Changes to a minibinder against a bacterial substrate-binding protein

The target was a bacterial ABC transporter substrate-binding protein, possibly a single domain of it.

Target sequence: GNLKGVKVAFLYIDYPFGQEPLGILKTLAQKEGFDLQLFPYPLPGNDQTSAWTQIRRLNPDWIVSWSFSNMHVIALREMRRNGIPVEKYIA

Starting binder: QGEEVADEFAEAFLAALKAYGKGNKKITKKLKKLAKVYKKFRAVAEILEALLAESDDGSPEVKKYRKKYKKITKLLSTTFAEAAILIIKN

Computed backbone of the complex, before any changes:
Amino acid sequence: GNLKGVKVAFLYIDYPFGQEPLGILKTLAQKEGFDLQLFPYPLPGNDQTSAWTQIRRLNPDWIVSWSFSNMHVIALREMRRNGIPVEKYIA
Amino acid sequence: QGEEVADEFAEAFLAALKAYGKGNKKITKKLKKLAKVYKKFRAVAEILEALLAESDDGSPEVKKYRKKYKKITKLLSTTFAEAAILIIKN
């Protein structure tokens, strides 16, 4: 359906691999109408605290995460710590 | 390294099918495509890793697999982004 007004947070490791979906997500945002907001975190990916604080403040409808497998464990921990329902998280 | 990532991905993929694929054939089809693309990505990544361990960075085989790796990474990220948005739409 039409995603106008839907806020989608993209959480990613900030280096070339993590940046790969940006072009496609921007295209999809224009096509579907959702508000794409970007939340990079630095290598080696264990410190996602600042990104998650900002995500909590944005209060997005969905969080899409692209990174290496161990970073998803960290992301899930941060999500619980920030009180964000797991149902919003897609990885 | 690739074997550990493969095991974790397999668990994540099964969880995604259980959570998002139930009763939605478009999501199930896209997630199955994502799994297939991931397997190709892993195969290319493992070959490139092995070549780098045995060869210098300038060898024709390394150059060939770096191109394959870049191409499959783009396909994987595209497929993932499409799957994520499809889940959100439904």
């Amino acid at each position: 359906g039409n995603l106008k007004g839907v806020k989608v947070a993209f959480l990613y490791i900030d280096y070339p691999f993590g940046q790969e979906p940006l072009g496609i997500l921007k295209t999809l945002a224009q096509k579907e109408g959702f508000d794409l907001q970007l939340f990079p975190y630095p290598l080696p990916g264990n410190d996602q605290t600042s990104a998650w604080t900002q995500i909590r403040r944005l209060n997005p409808d969905w969080i899409v995460s692209w990174s290496f497998s161990n970073m998803h464990v960290i992301a899930l921990r941060e999500m619980r710590r920030n009180g964000i329902p797991v149902e919003k998280y897609i990885a | 390294q690739g074997e550990e990532v493969a095991d974790e991905f397999a668990e994540a993929f099964l969880a995604a099918l259980k959570a998002y694929g139930k009763g939605n054939k478009k999501i199930t089809k896209k997630l199955k495509k994502l799994a297939k693309v991931y397997k190709k990505f892993r195969a290319v990544a493992e070959i490139l890793e092995a070549l780098l361990a045995e060869s210098d960075d300038g060898s024709p085989e390394v150059k060939k697999y770096r191109k394959k790796y870049k191409k499959i990474t783009k396909l994987l990220s595209t497929t993932f982004a499409e799957a994520a948005i499809l889940i959100i739409k439904n």

All structures and changes in binding reported here were predicted by computation, and none was measured.

The first mutant changed the binder's Glu8 to Lys and Lys89 to Pro, and in a word, its predicted binding was worse. Glu8 in helix 1 had hydrogen-bonded to target Ser69, and Lys89 at the end of helix 3 had formed a salt bridge with target Glu32. The mutant could not be placed reliably on the target. Proline cannot keep that salt bridge, but neither change could be blamed alone, and the starting binder remained the working design.

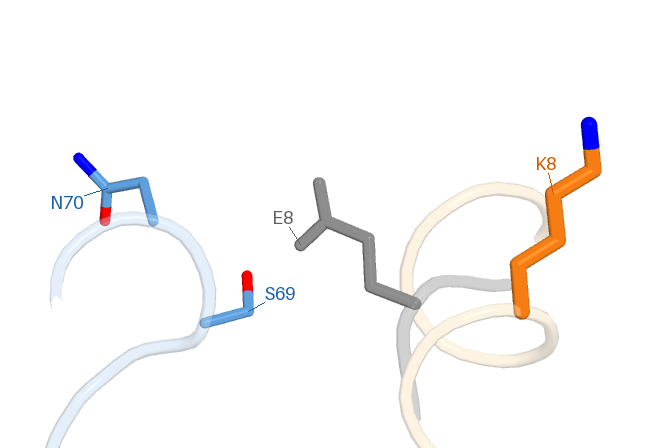
Glu8 to Lys, laid onto the earlier design's pose near target Ser69 and Asn70, with the old side chain gray, the new one orange and target residues blue. Each close-up shows one of several predicted models, with close polar atoms joined by dashes; the discussion ignores those that don't recur across predictions.

Ile88 to Met, in helix 3, was evaluated next, and its predicted effect was neutral. The isoleucine had rested in a hydrophobic patch formed by target Leu3, Val8, Trp62 and Ile90. Methionine kept these partners and reached target Val64, while the binder's Ile85 lost target Leu25. A flexible nonpolar chain apparently served about as well as a branched one, and isoleucine was kept.

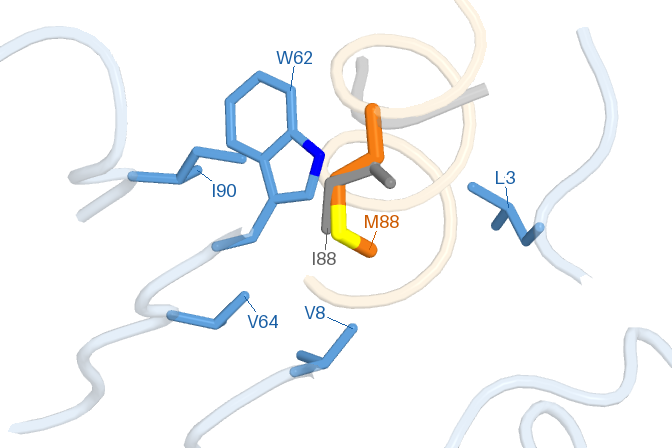
Ile88 to Met among target Leu3, Val8, Trp62, Val64 and Ile90.

The model suggested that Ser77 to Tyr with Phe80 to Trp left affinity about where it was. Both lay in helix 3. Tyrosine kept the serine's contacts with target Glu20, Pro21 and Trp66 and added Ile24. Tryptophan covered target Val64, Ser65, Trp66 and Ala91, as phenylalanine had, and extended to Phe10, Pro21 and Leu25. However, the binder's Thr73, Ala81 and Ala84 each lost contact with a partner, perhaps offsetting the gains. The pair was not adopted.

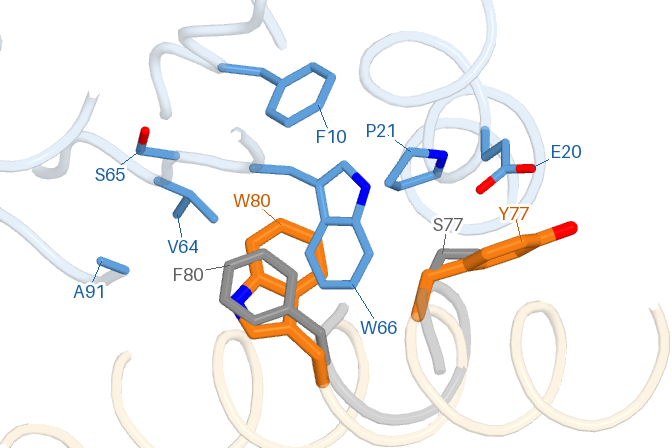
Ser77 to Tyr and Phe80 to Trp beside target Phe10, Glu20, Pro21, Val64 and Trp66.

The form carrying Glu3 to Met and Phe13 to Gln was predicted to bind far better than the working design, and replaced it. Position 3, in the binder's opening loop, made no lasting target contact before or after. Phe13 in helix 1 had made none either, but glutamine lay against target Ala91 and hydrogen-bonded to its backbone. An amide can satisfy a backbone polar group as a phenyl ring cannot, which may explain the gain, although the changes were not tested separately.

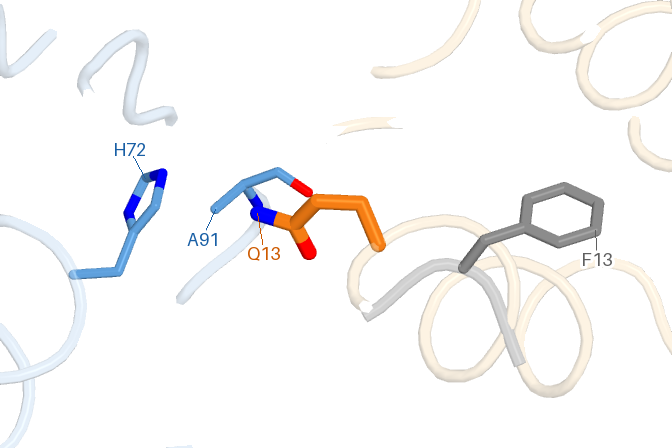
Phe13 to Gln near target His72 and Ala91.

With Tyr69 to Ile and Ala84 to Ile, both in helix 3, the mutant performed worse than the working design in the predictions. Tyr69 had grazed target Phe17, and its replacement found no consistent partner. Ile84 kept the alanine's contact with target Val64 and added Ile90, but the binder's Ile87 lost Ile90 and its Ile88 lost target Val8. The larger residue may have displaced its neighbors, or the tyrosine may have been missed. Both changes were dropped.

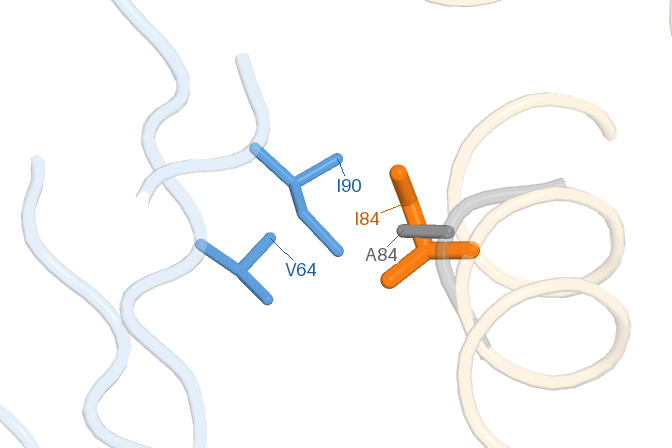
Ala84 to Ile beside target Val64 and Ile90.

For Glu8 to Pro with Ala84 to Leu, the one-word summary of the prediction was neutral. Proline only brushed target Ser69, against which the glutamate had rested. Leu84 also reached target Ile90, again as the binder's Ile87 lost it, and the binder's Ala81 and Ile85 lost target Leu25. Extra bulk at 84 thus seemed to trade contacts among neighbors, and the working design stood.

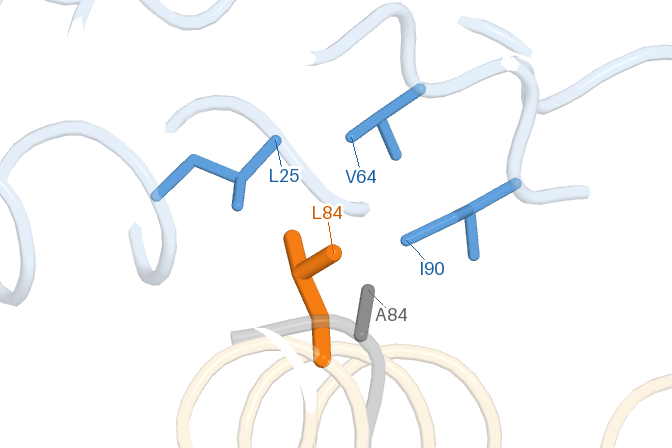
Ala84 to Leu near target Leu25, Val64 and Ile90.

Glu82 to Trp and Ile88 to Trp were evaluated together, and the computed verdict was strongly unfavorable. Glu82 in helix 3 had only skimmed target Leu28, whereas Ile88 had occupied the hydrophobic patch. No dependable bound structure emerged. A rigid indole was plausibly too large for a site that accepted methionine, though the change at 82 may have contributed. Neither was kept.

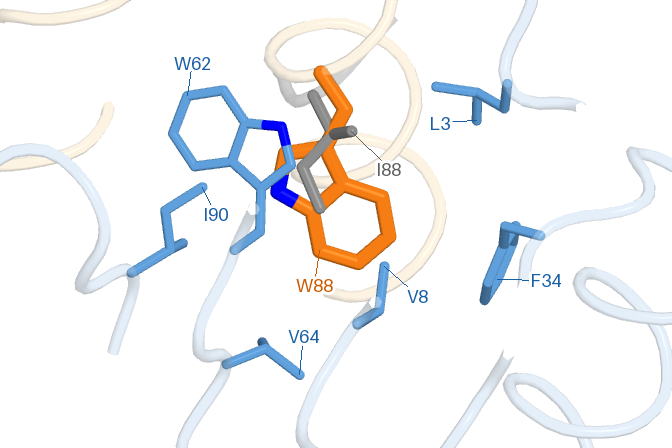
Ile88 to Trp among target Leu3, Val8, Phe34, Trp62, Val64 and Ile90.

The model suggested that Tyr20 to Arg, in helix 1, raised affinity. The tyrosine had hydrogen-bonded to the backbone of target Tyr89, and arginine bonded to the backbones of both Glu87 and Tyr89. Its guanidinium group can donate to several carbonyl oxygens at once, which probably suited this stretch of the target. The binder's Gln13 also gained a hydrogen bond to target His72, and its Phe9 met target Val73. This mutant became the working design.

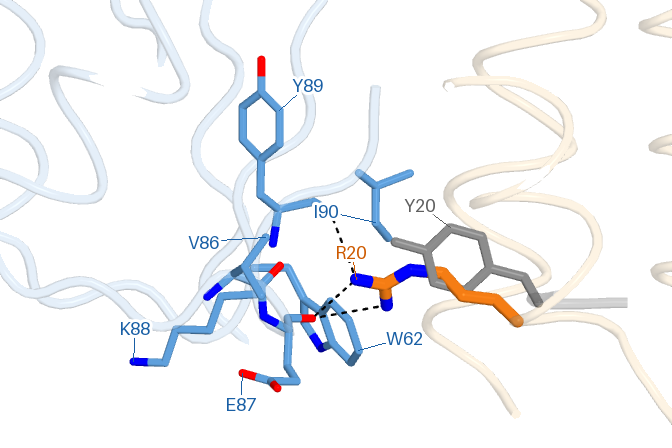
Tyr20 to Arg beside target Val86, Glu87, Lys88, Tyr89 and Ile90.

The Ile88 to His form was predicted to perform far worse than the working design. Isoleucine had nestled among target Leu3, Val8, Trp62 and Ile90, but with histidine the binder's position became uncertain. A polar ring would find few hydrogen-bonding partners there. Together with the methionine and tryptophan mutants, this pointed to a need for a medium-sized, nonpolar, nonaromatic side chain, and Ile88 stayed.

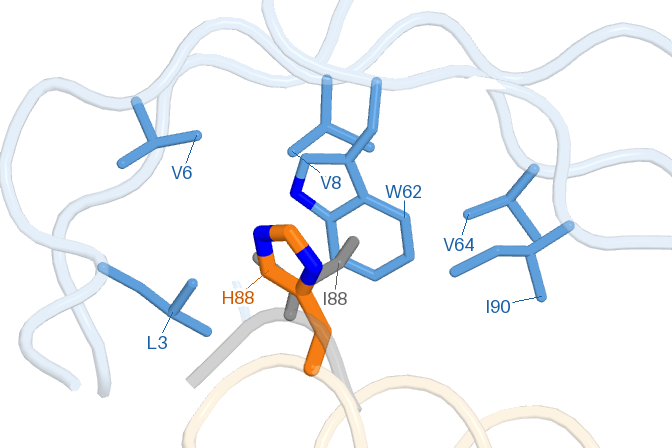
Ile88 to His among target Leu3, Val8, Trp62, Val64 and Ile90.

The mutant combining Ser77 to Val with Phe80 to Leu fell far below the working design in predicted binding and was set aside. Valine kept the serine's partners. Leucine held only target Trp66, giving up Val64, Ser65 and Ala91, and the binder's Phe41 in helix 2 lost target Phe17. Removal of the broad aromatic face at 80 was the likelier cause, though valine's effect was not isolated.

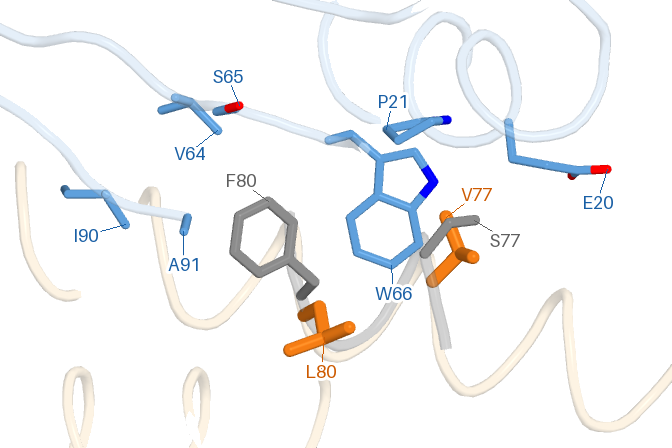
Ser77 to Val and Phe80 to Leu near target Glu20, Pro21, Val64, Trp66 and Ala91.

Ser77 to Phe, summed up briefly, was predicted to be much worse. The ring retained target Glu20, Pro21 and Trp66 and added Phe17, while the binder's Thr73 lost target Glu20. These contacts did not explain so large a loss. Crowding was possible, but tyrosine had been tolerated here alongside Trp80, so any such limit presumably depended on the surrounding residues. Serine was retained.

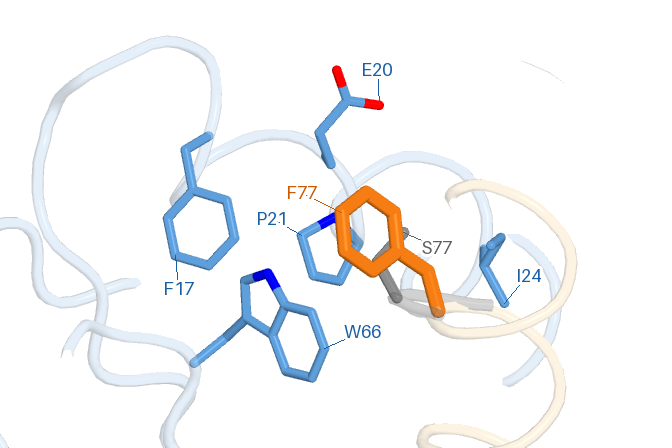
Ser77 to Phe beside target Phe17, Glu20, Pro21, Ile24 and Trp66.

Leu76 to Ala with Ser77 to Ala was evaluated, and the predicted effect on binding was favorable. Ala77 kept all the serine's partners. Ala76 largely withdrew from target Trp66, which the leucine had contacted, and the binder's Tyr38 in helix 2 now met that tryptophan. Trimming the leucine may have made room for the tyrosine, and alanine also favors a helix more than serine does. The pair shared the credit and entered the working design.

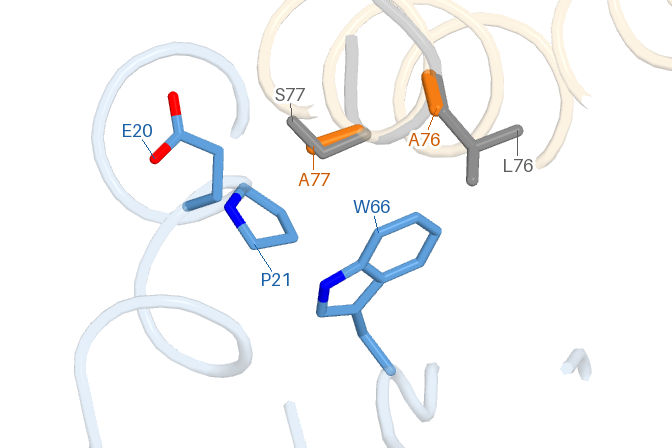
Leu76 to Ala and Ser77 to Ala near target Glu20, Pro21 and Trp66.

The model suggested that Ile85 to Val, in helix 3, left affinity essentially unchanged. The shorter side chain kept target Leu28 and Phe34 but no longer reached Leu25, while the binder's Arg20 and Ile87 picked up contacts with target Glu87 and Ile90, respectively. The site appeared to tolerate losing a methyl group, and the working design kept isoleucine.

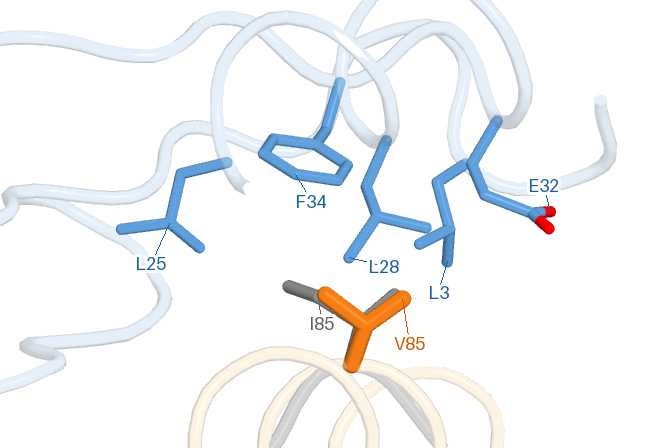
Ile85 to Val among target Leu25, Leu28, Glu32 and Phe34.

In the predictions, the Ala77 to Leu form bound far worse than the working design. Leucine contacted target Pro21 and Trp66 but lost Glu20. The binder's Phe41 and Thr73 both lost target Phe17, and its Ile85 lost target Leu25. Such scattered losses suggested that, with Phe80 in place, a bulky residue at 77 disturbed the seating of the helix. The change was discarded.

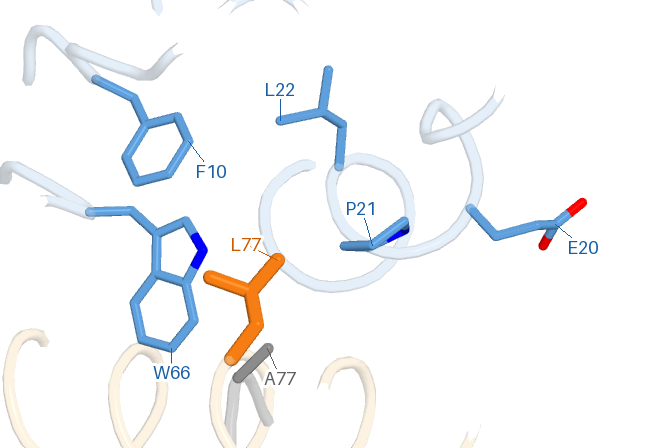
Ala77 to Leu near target Glu20, Pro21 and Trp66.

The Thr73 to Ser mutant performed on a par with the working design in modelled binding. Threonine in helix 3 had leaned on target Phe17, whereas serine made only glancing contact with Phe17 and Glu20. The threonine's methyl group seemed to contribute little, and the working design was left as it was.

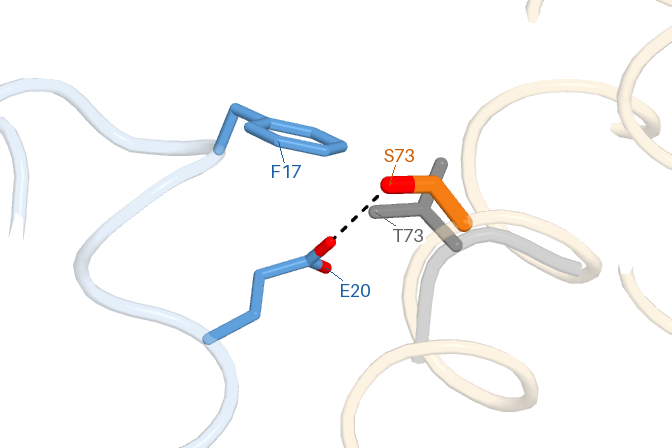
Thr73 to Ser beside target Phe17 and Glu20.

For Thr78 to His with Phe80 to Val, the short answer was far worse predicted binding. Histidine made firmer contact with target Ile24 than threonine had. Valine, like leucine before it, retained only target Trp66, and the binder's Tyr38 lost that residue. Both mutants lacking an aromatic ring at 80 thus fared poorly, although each carried a second change. The pair was not carried forward.

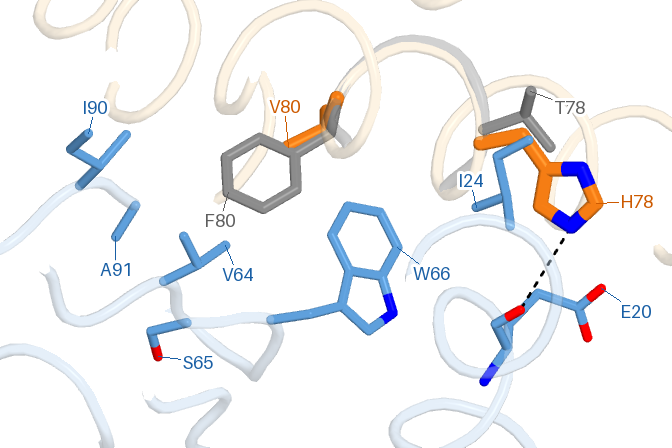
Thr78 to His and Phe80 to Val near target Ile24, Val64, Ser65, Trp66 and Ala91.

Phe9 to Leu and Ala10 to Val, both in helix 1, were evaluated together, and the computed verdict was favorable. Leucine kept target Ser69 and Val73 but released His72, and position 10 went from brushing target Ser69 to brushing Phe68. The binder's Gln13 gained a hydrogen bond to the backbone of target Ser67, and its Arg20 came against target Ile90. Helix 1 may have settled into a better fit, though neither change was isolated. Both were kept.

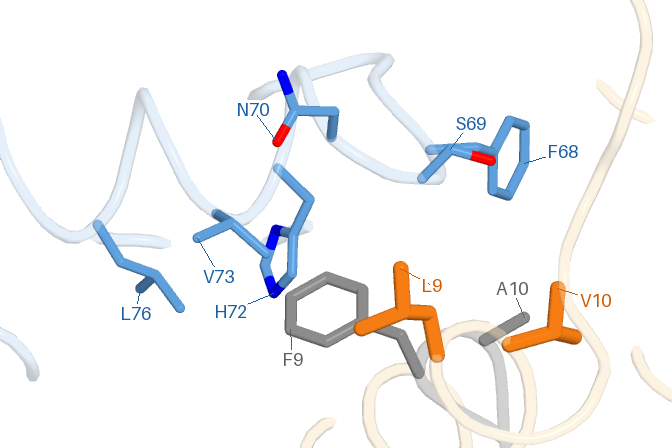
Phe9 to Leu and Ala10 to Val near target Phe68, Ser69, His72 and Val73.

This last mutant was the best overall, with a confidently modelled interface and far better predicted binding than the starting binder. It carried Glu3 to Met, Phe9 to Leu, Ala10 to Val, Phe13 to Gln, Tyr20 to Arg, Leu76 to Ala and Ser77 to Ala. In its structure, Met3 also lay against target Phe17.

Final binder: QGMEVADELVEAQLAALKARGKGNKKITKKLKKLAKVYKKFRAVAEILEALLAESDDGSPEVKKYRKKYKKITKLAATTFAEAAILIIKN

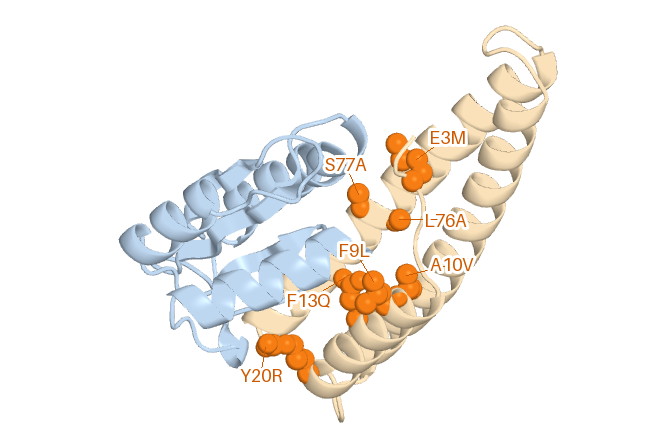
The whole final complex, with the target pale blue, the binder pale orange and side chains that differ from the start as orange spheres.

The predictions favored a binder whose helix 3 presented a close-fitting, mostly nonpolar face. Position 80 called for a large aromatic ring over target Val64, Ser65, Trp66 and Ala91. Position 88 called for isoleucine or methionine against target Leu3, Val8, Trp62 and Ile90, and position 85 accepted isoleucine or valine. Alanines at 76 and 77 were favored as a pair, with the binder's Tyr38 meeting target Trp66, and enlarging Ala84 brought no benefit. Lys89 kept its salt bridge to target Glu32, though its value was never tested alone.

On helix 1, the predictions favored polar side chains able to reach the target's backbone, namely arginine at 20 and, less certainly, glutamine at 13, along with the pairing of Leu9 and Val10. They argued against histidine at 88 and against leucine or phenylalanine at 77 beside Phe80. On evidence from paired changes only, they also argued against tryptophan at 88 and a smaller aliphatic residue at 80.